The target was an archaeal peptidase A2 domain-containing protein.

Target sequence: MFEIPFWMVGDHFMVAWGRVNKSKPLLFFIDTGLAGGGFTCPESTIKEARINLFTDQASIGVGGGGKVQAIPFIVDMLSLGAVVEYNVRGVFTGGPSLNEVLGFQIGGIISHMFFRKYALTFDFVKMRLILQKKT

Starting minibinder: MLRLLRRVLRLVSRISSYLTKNKGFKDVDETVTVLFDEDDEIDWLEVKLRLVRIDDDDDDVHVEVDVYVYVYRRRR

Co-folded model of the target and the binder:
Amino acid sequence: MFEIPFWMVGDHFMVAWGRVNKSKPLLFFIDTGLAGGGFTCPESTIKEARINLFTDQASIGVGGGGKVQAIPFIVDMLSLGAVVEYNVRGVFTGGPSLNEVLGFQIGGIISHMFFRKYALTFDFVKMRLILQKKT
Amino acid sequence: MLRLLRRVLRLVSRISSYLTKNKGFKDVDETVTVLFDEDDEIDWLEVKLRLVRIDDDDDDVHVEVDVYVYVYRRRR
């Protein structure tokens, strides 16, 4: 069983501390409703974590504002609190930088795929994500 | 089904916020538990929401709202 401290931004955004590869600690948004799932991040995280983009595997997706290019990548390690996952797939999009929209640096957005091997509990009194092994 | 999880999280938050901010309730429990299957579908969703109101320093007046929602477990 793992517990990850988190807090709320703007009444419904959940954030927690984590790392990508050998990066400095970064804040991650946790968004279980993200279309397509997986991990996405701004260019600052691509550079900080030295992520290799598979540009030759780029595809065209449909976003909220129309067509968006999606460039896949794999990170060696993605952590959130004490929970660590390896060889995590992600996508980089060329739309407006998440950092510019927020006005501060973010590590990325983590979806349900990070938690898929656990029973995931959101505890809004303790402000903890609780991850338990599935049966 | 991921849109269902997002909607549930927002609904729980709105109910809790309304009662705590407007009716003097205190959160005792506010959890949402989700289990995903191999196809990234929701296998299990559970909501536990417990709020209490203790109105008076000198009175043991106690009003309690318990909400337990067991949402459909899909098995094939």

All structures here were modeled and all binding effects predicted, with nothing measured.

## Round 1: D29V

The binder with D29V was predicted to fall far short of the baseline (the best design so far, here the starting one). Asp29, on the binder's first strand, had only grazed target Val125, yet with valine there was no reliable docked model. So faint a contact did not explain the drop.

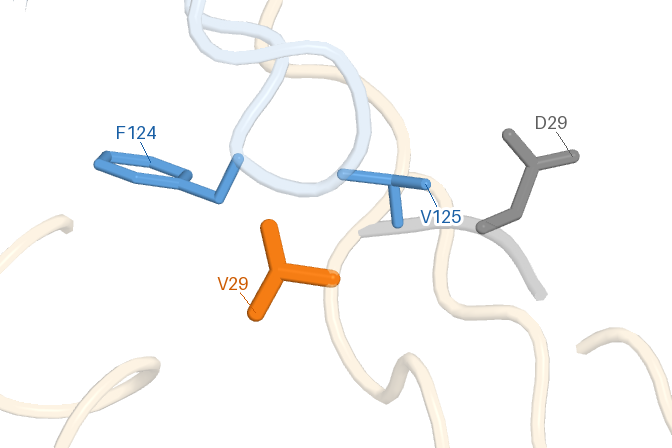
D29V overlaid on the earlier pose near target Phe124 and Val125, with the old side chain gray, the new one orange and target residues blue. In every panel, a dashed line is a polar contact in that particular model; the text goes by what most predictions agree on, which may be fewer bonds.

## Round 2: F36H

Predicted affinity went sharply down with F36H. Phe36, on the same strand, had rested against target His112 and made a backbone hydrogen bond to target Lys134. The variant could not be placed with confidence, perhaps because histidine's smaller, more polar ring suited this spot poorly.

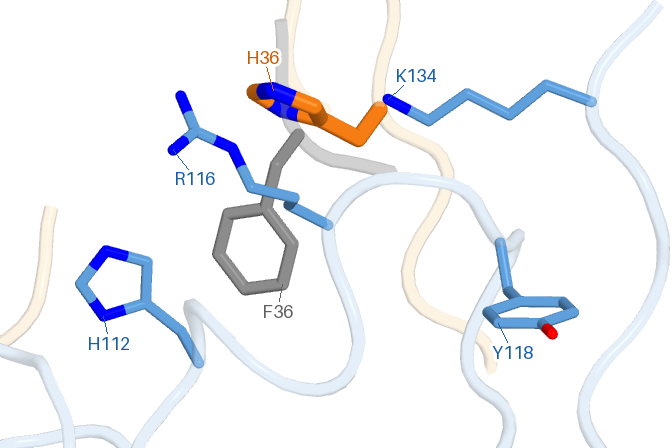
F36H overlaid on the earlier pose beside target His112, Arg116 and Lys134.

## Round 3: V34M and F36N

For this binder, V34M with F36N greatly hindered predicted binding. Val34 had lain against target Leu120 and paired with its backbone, as neighboring sheet strands do. No dependable complex emerged. Another polar replacement for Phe36 was a plausible cause, though methionine could also have contributed.

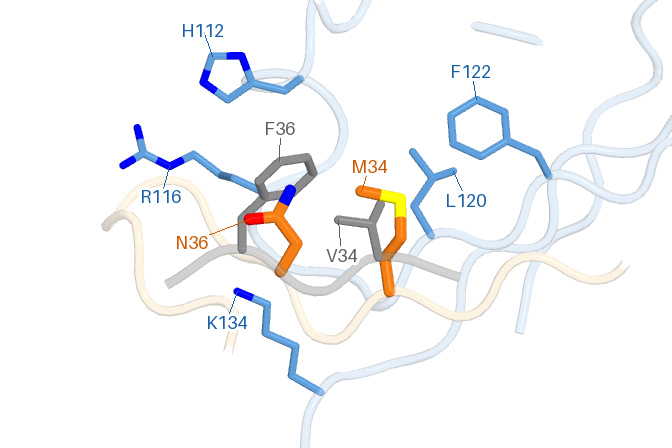
V34M and F36N overlaid on the earlier pose near target His112, Leu120 and Phe122.

## Round 4: T20R and D40G

Under T20R and D40G, predicted binding was better, and this design became the baseline. On the binder's helix, Thr20 had made no lasting contact, whereas the longer Arg20 hydrogen-bonded to the backbone of target Phe124. In a binder loop, Asp40 had touched target His112 and formed a salt bridge with target Arg116; Gly40 made a backbone hydrogen bond to His112 instead.

Binder Val12, Ser13 and Ser16 also engaged Phe124, while Glu30 stopped packing against it. Closer helix contact or glycine's flexibility may have helped, but neither swap was tested alone.

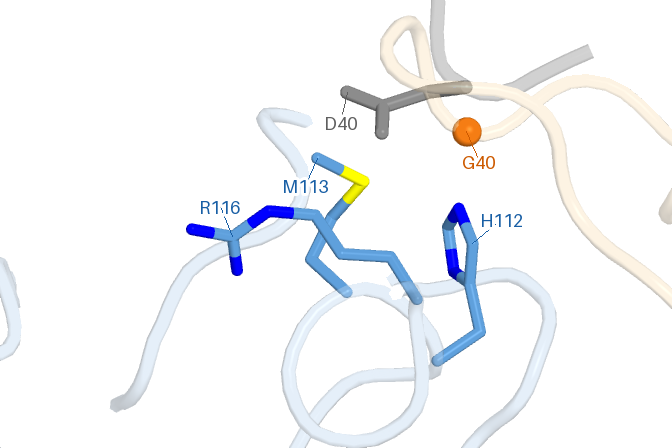
D40G beside target His112, Met113 and Arg116.

## Round 5: R20A and F36L

With R20A and F36L introduced, the predicted verdict was impairment. Ala20 could not supply arginine's hydrogen bond to target Phe124, and binder Arg6 lost one to target Gly33. Leu36 kept phenylalanine's contacts with target His112, Arg116 and Lys134. The missing bonds offered a possible explanation, although leucine might also have fitted less well.

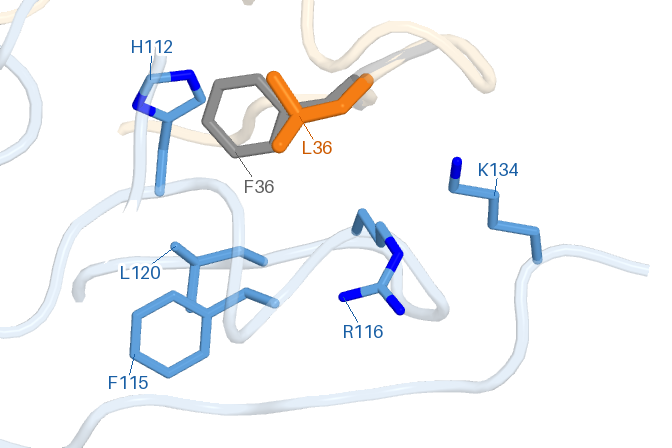
F36L among target His112, Phe115, Arg116 and Lys134.

## Round 6: F36W

According to the prediction, F36W made the binder worse at holding the target. Trp36 kept the same partners, but binder Val34 no longer packed against target Leu120. The larger ring may have displaced the strand, suggesting that size mattered here as well as hydrophobicity.

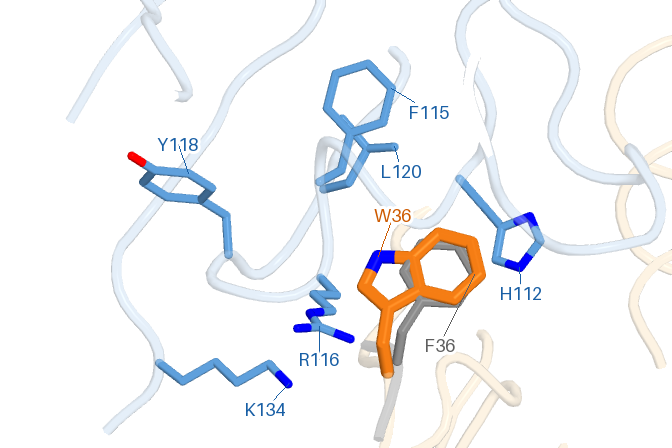
F36W near target His112, Arg116 and Leu120.

## Round 7: E30N and G40E

The binder carrying E30N and G40E underperformed the baseline in the prediction. Strand residue 30 kept its backbone pairing with target Phe124, but its packing shifted from target Val125 to Phe124, while binder Asp27 met Val125. Glu40 touched target Met113 in place of glycine's bond to His112, and binder Phe36 lost target Arg116. This fitted a loop that preferred glycine to an acidic residue, without clearing E30N.

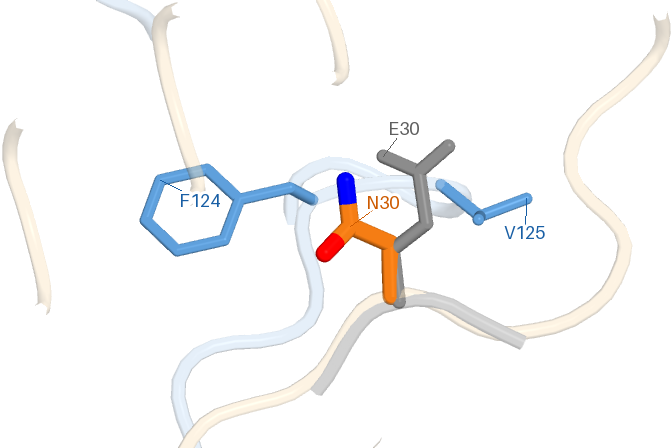
E30N beside target Phe124 and Val125.

## Round 8: S16A and F36W

Computed affinity went down with S16A and F36W. Lacking a hydroxyl, helix residue Ala16 lost serine's hydrogen bond to target Phe124. Binder Val12 and Ser13 also left that residue, while Glu30 moved onto it from Val125. Trp36 retained phenylalanine's contacts, but F36W had already been unfavorable alone, so the cost of S16A remained unclear.

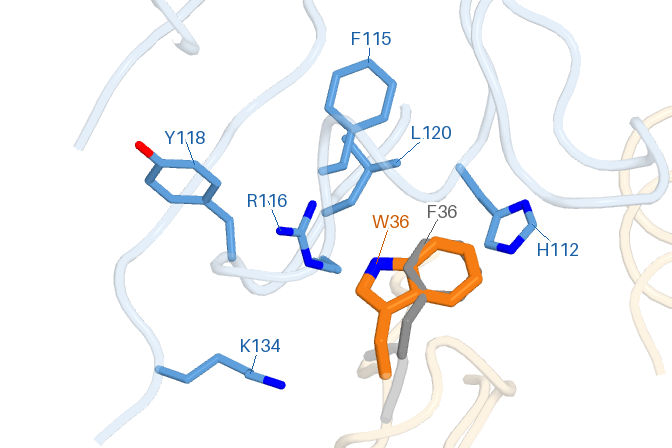
F36W amid target His112, Arg116, Tyr118 and Lys134.

## Round 9: L5G and V34A

Together, L5G and V34A severely hindered predicted binding. Leu5 on the binder's helix had leaned on target Thr32, and Val34 on its strand had covered target Leu120. The variant found no convincing position on the target. Both swaps removed hydrophobic bulk, and glycine tends to destabilize helices, so either could have been responsible.

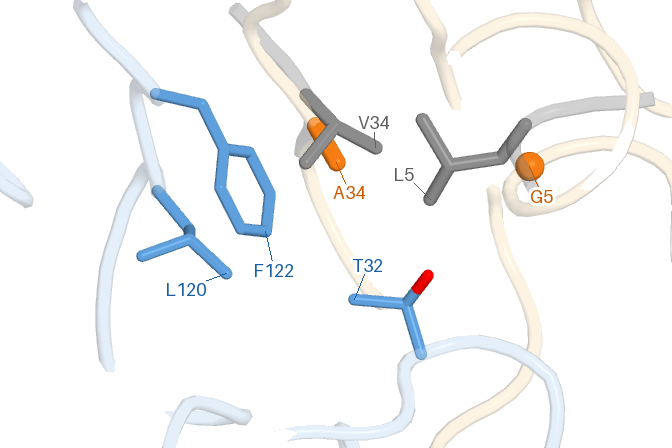
V34A and L5G with target Thr32, Leu120 and Phe122.

## Round 10: L9F and D27E

Under L9F and D27E, modeled binding was worse. Like leucine, helix residue Phe9 contacted target Met14, Phe122 and Phe124. On the strand, Glu27 pressed against target Val125, which aspartate had only brushed. Binder Glu30 gained contact with Phe124, but Val12 and Ser13 lost it, and Arg6 lost its bond to target Gly33. The bulkier ring may have nudged the helix away.

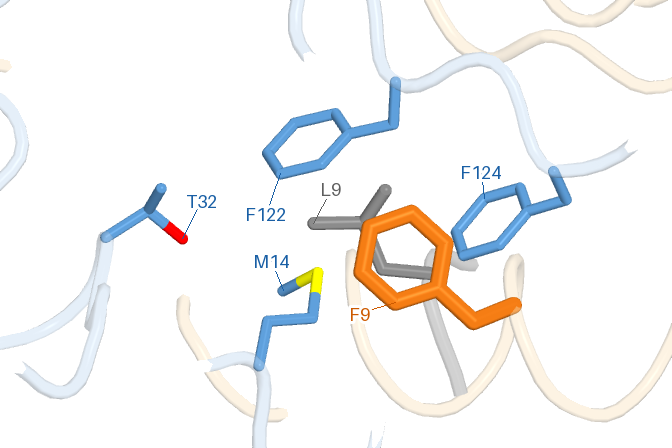
L9F against target Met14, Phe122 and Phe124.

## Round 11: L9M and R20W

The predicted verdict on L9M with R20W was severe impairment. Met9 kept leucine's three partners, but Trp20 made no persistent contact in place of arginine's bond to target Phe124. Binder Ser13 and Ser16 also let go of Phe124, while Glu30 shifted there from Val125. The helix's hold appeared to loosen, though the swaps could not be separated.

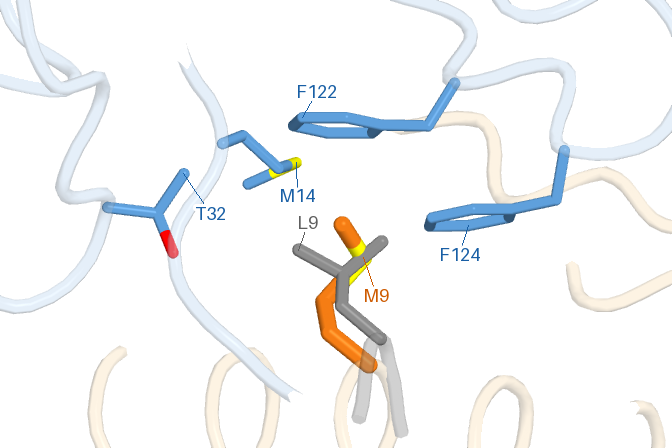
L9M near target Met14, Phe122 and Phe124.

## Round 12: L9V and R14H

According to the model, L9V with R14H left the binder worse at holding the target. The shorter Val9 reached target Met14 and Phe122 but not Phe124, and binder Ser16 lost its bond to Phe124. Helix position 14 only skimmed target Asp11 with either side chain, making valine the likelier cause.

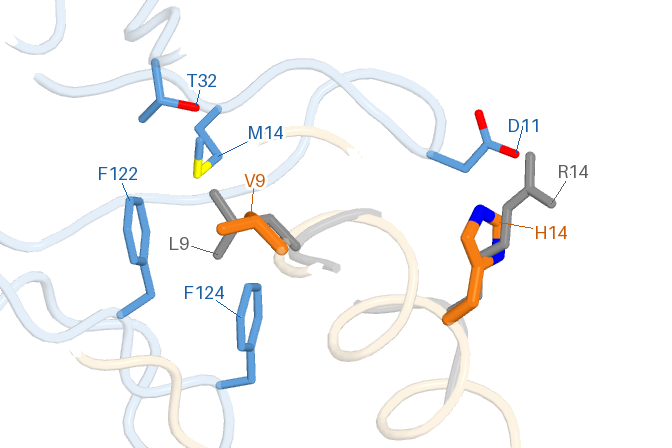
L9V and R14H with target Asp11, Met14, Phe122 and Phe124.

## Round 13: L9V

The binder with L9V alone was predicted to trail the baseline. Val9 again missed target Phe124, and binder Gly40 lost its bond to target His112. Valine was therefore sufficient for a decline, probably through its shorter reach or lower helix propensity. Since phenylalanine and methionine had kept all three contacts in their rounds, leucine's shape may also have mattered.

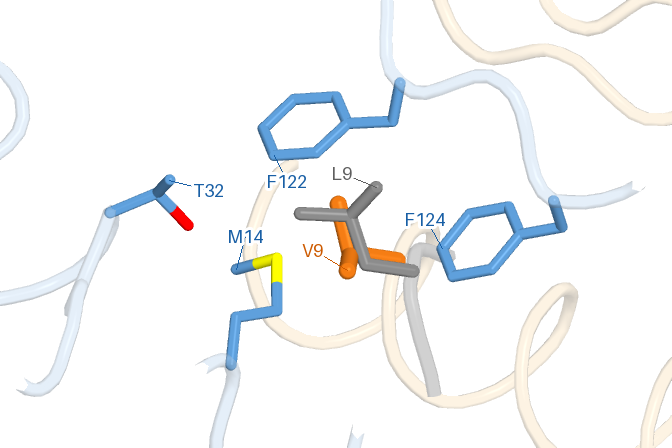
L9V facing target Met14, Phe122 and Phe124.

## Round 14: L35V

Predicted affinity went up with L35V, which joined the baseline. On the binder's strand, Leu35 had packed against target Ala119; Val35 touched both Ala119 and Lys134. Binder Thr33 gained packing against target Thr121, although Arg6 and Ser16 lost their bonds to target Gly33 and Phe124. Valine's beta-branched side chain favors strands and may have seated this one better.

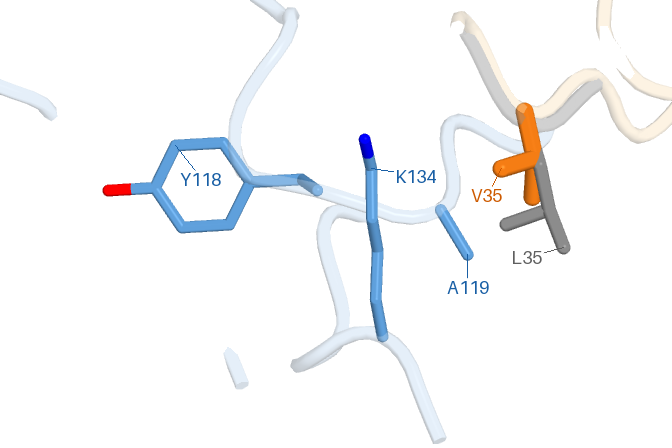
L35V beside target Tyr118, Ala119 and Lys134.

## Round 15: R6N and V28E

For this binder, R6N with V28E hindered predicted binding. On the helix, Arg6's salt bridge with target Asp31 gave way to a hydrogen bond from Asn6 to target Thr32. Strand position 28 stayed at the fringe of target Val125, and binder Ser16 regained its bond to Phe124. Losing the charge pair may have cost more than these bonds returned, or glutamate may have weakened the strand.

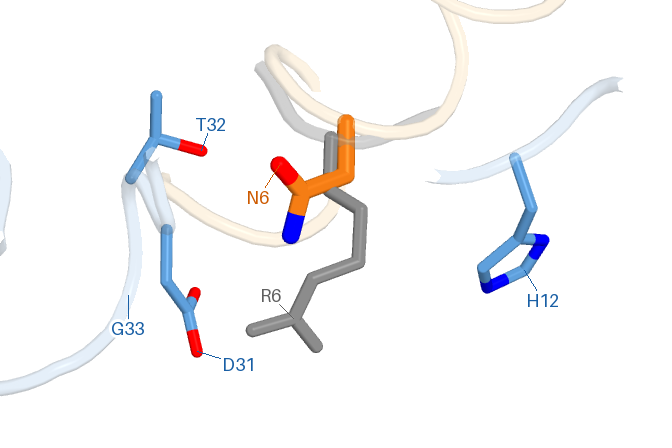
R6N near target Asp31, Thr32 and Gly33.

## Round 16: R20V and V32F

Under R20V and V32F, predicted binding was much worse. Val20 lacked arginine's bond to target Phe124. Strand residue Phe32 kept its backbone pairing with target Phe122 and added packing against Phe122 and Phe124. However, binder Leu9 lost Phe122, and Thr33 stopped packing against target Thr121. The new ring may have crowded out leucine, compounding the loss of arginine.

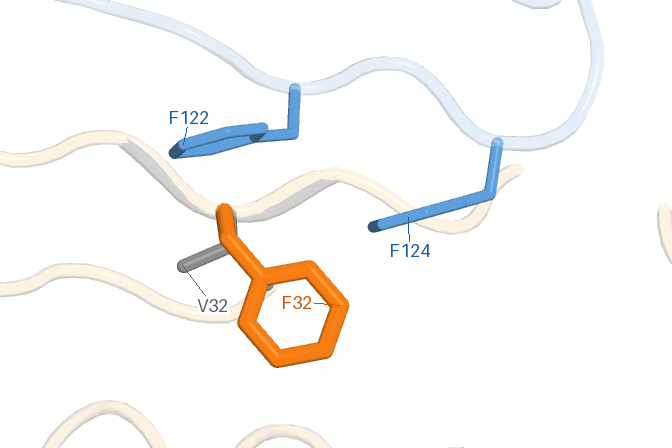
V32F against target Phe122 and Phe124.

## Round 17: S13R and V69A

With S13R and V69A, the predicted verdict was improvement, and both were kept. Helix residue Arg13 lay against target Phe124, as serine had. Position 69, on the binder's third strand, had no regular target contact before or after, and binder Thr33 lost its packing against target Thr121. Arginine could offer the aromatic ring more surface, but the contacts did not settle which swap helped.

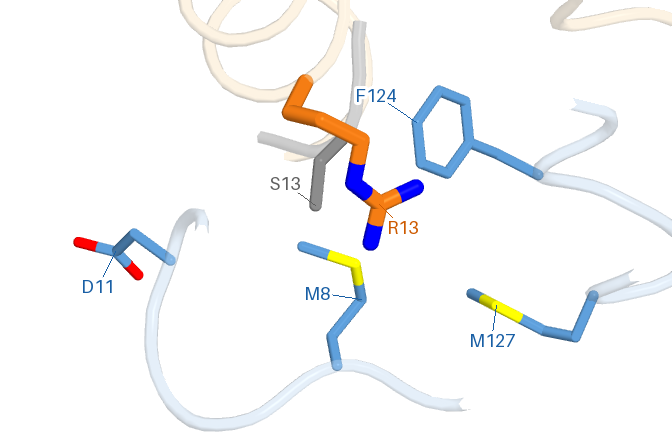
S13R near target Met8, Asp11, Phe124 and Met127.

## What the predictions favored

The best design carried S13R, T20R, L35V, D40G and V69A. It was predicted to bind far better than the start, with a confidently modeled interface.

Final sequence: MLRLLRRVLRLVRRISSYLRKNKGFKDVDETVTVVFDEDGEIDWLEVKLRLVRIDDDDDDVHVEVDVYAYVYRRRR

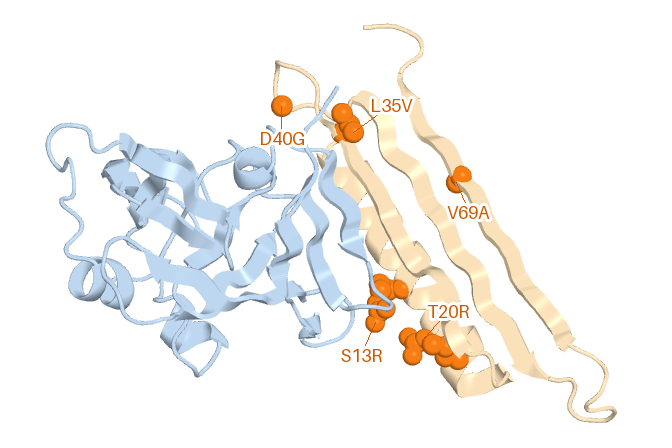
The final complex, with the target pale blue, the binder pale orange and side chains differing from the start as orange spheres.

The predictions favored a binder strand whose residues 30, 32 and 34 paired with the backbones of target Phe124, Phe122 and Leu120. Compact valines suited positions 32, 34 and 35, with Val35 isolated as a gain. Phenylalanine at 36, against target His112 and Arg116, and aspartate at 29 each beat their single replacements.

On the binder's helix, Leu2 met target His112, Leu5 met Thr32, Arg10 bonded to His12, and Leu9 and Arg13 covered Phe124. Arginines at 6 and 20 seemed worth keeping, though each was replaced only in paired swaps and neither held a steady contact in the final model. Glycine suited loop position 40, its backbone bonding to target His112.

The modeled target thus favored a paired strand flanked by closely fitted hydrophobic side chains. The changes to avoid were a polar or oversized residue at binder position 36, valine at 9 or 29, and, less certainly, shrinking Leu5 and Val34 or adding aromatic bulk at 9 or 32.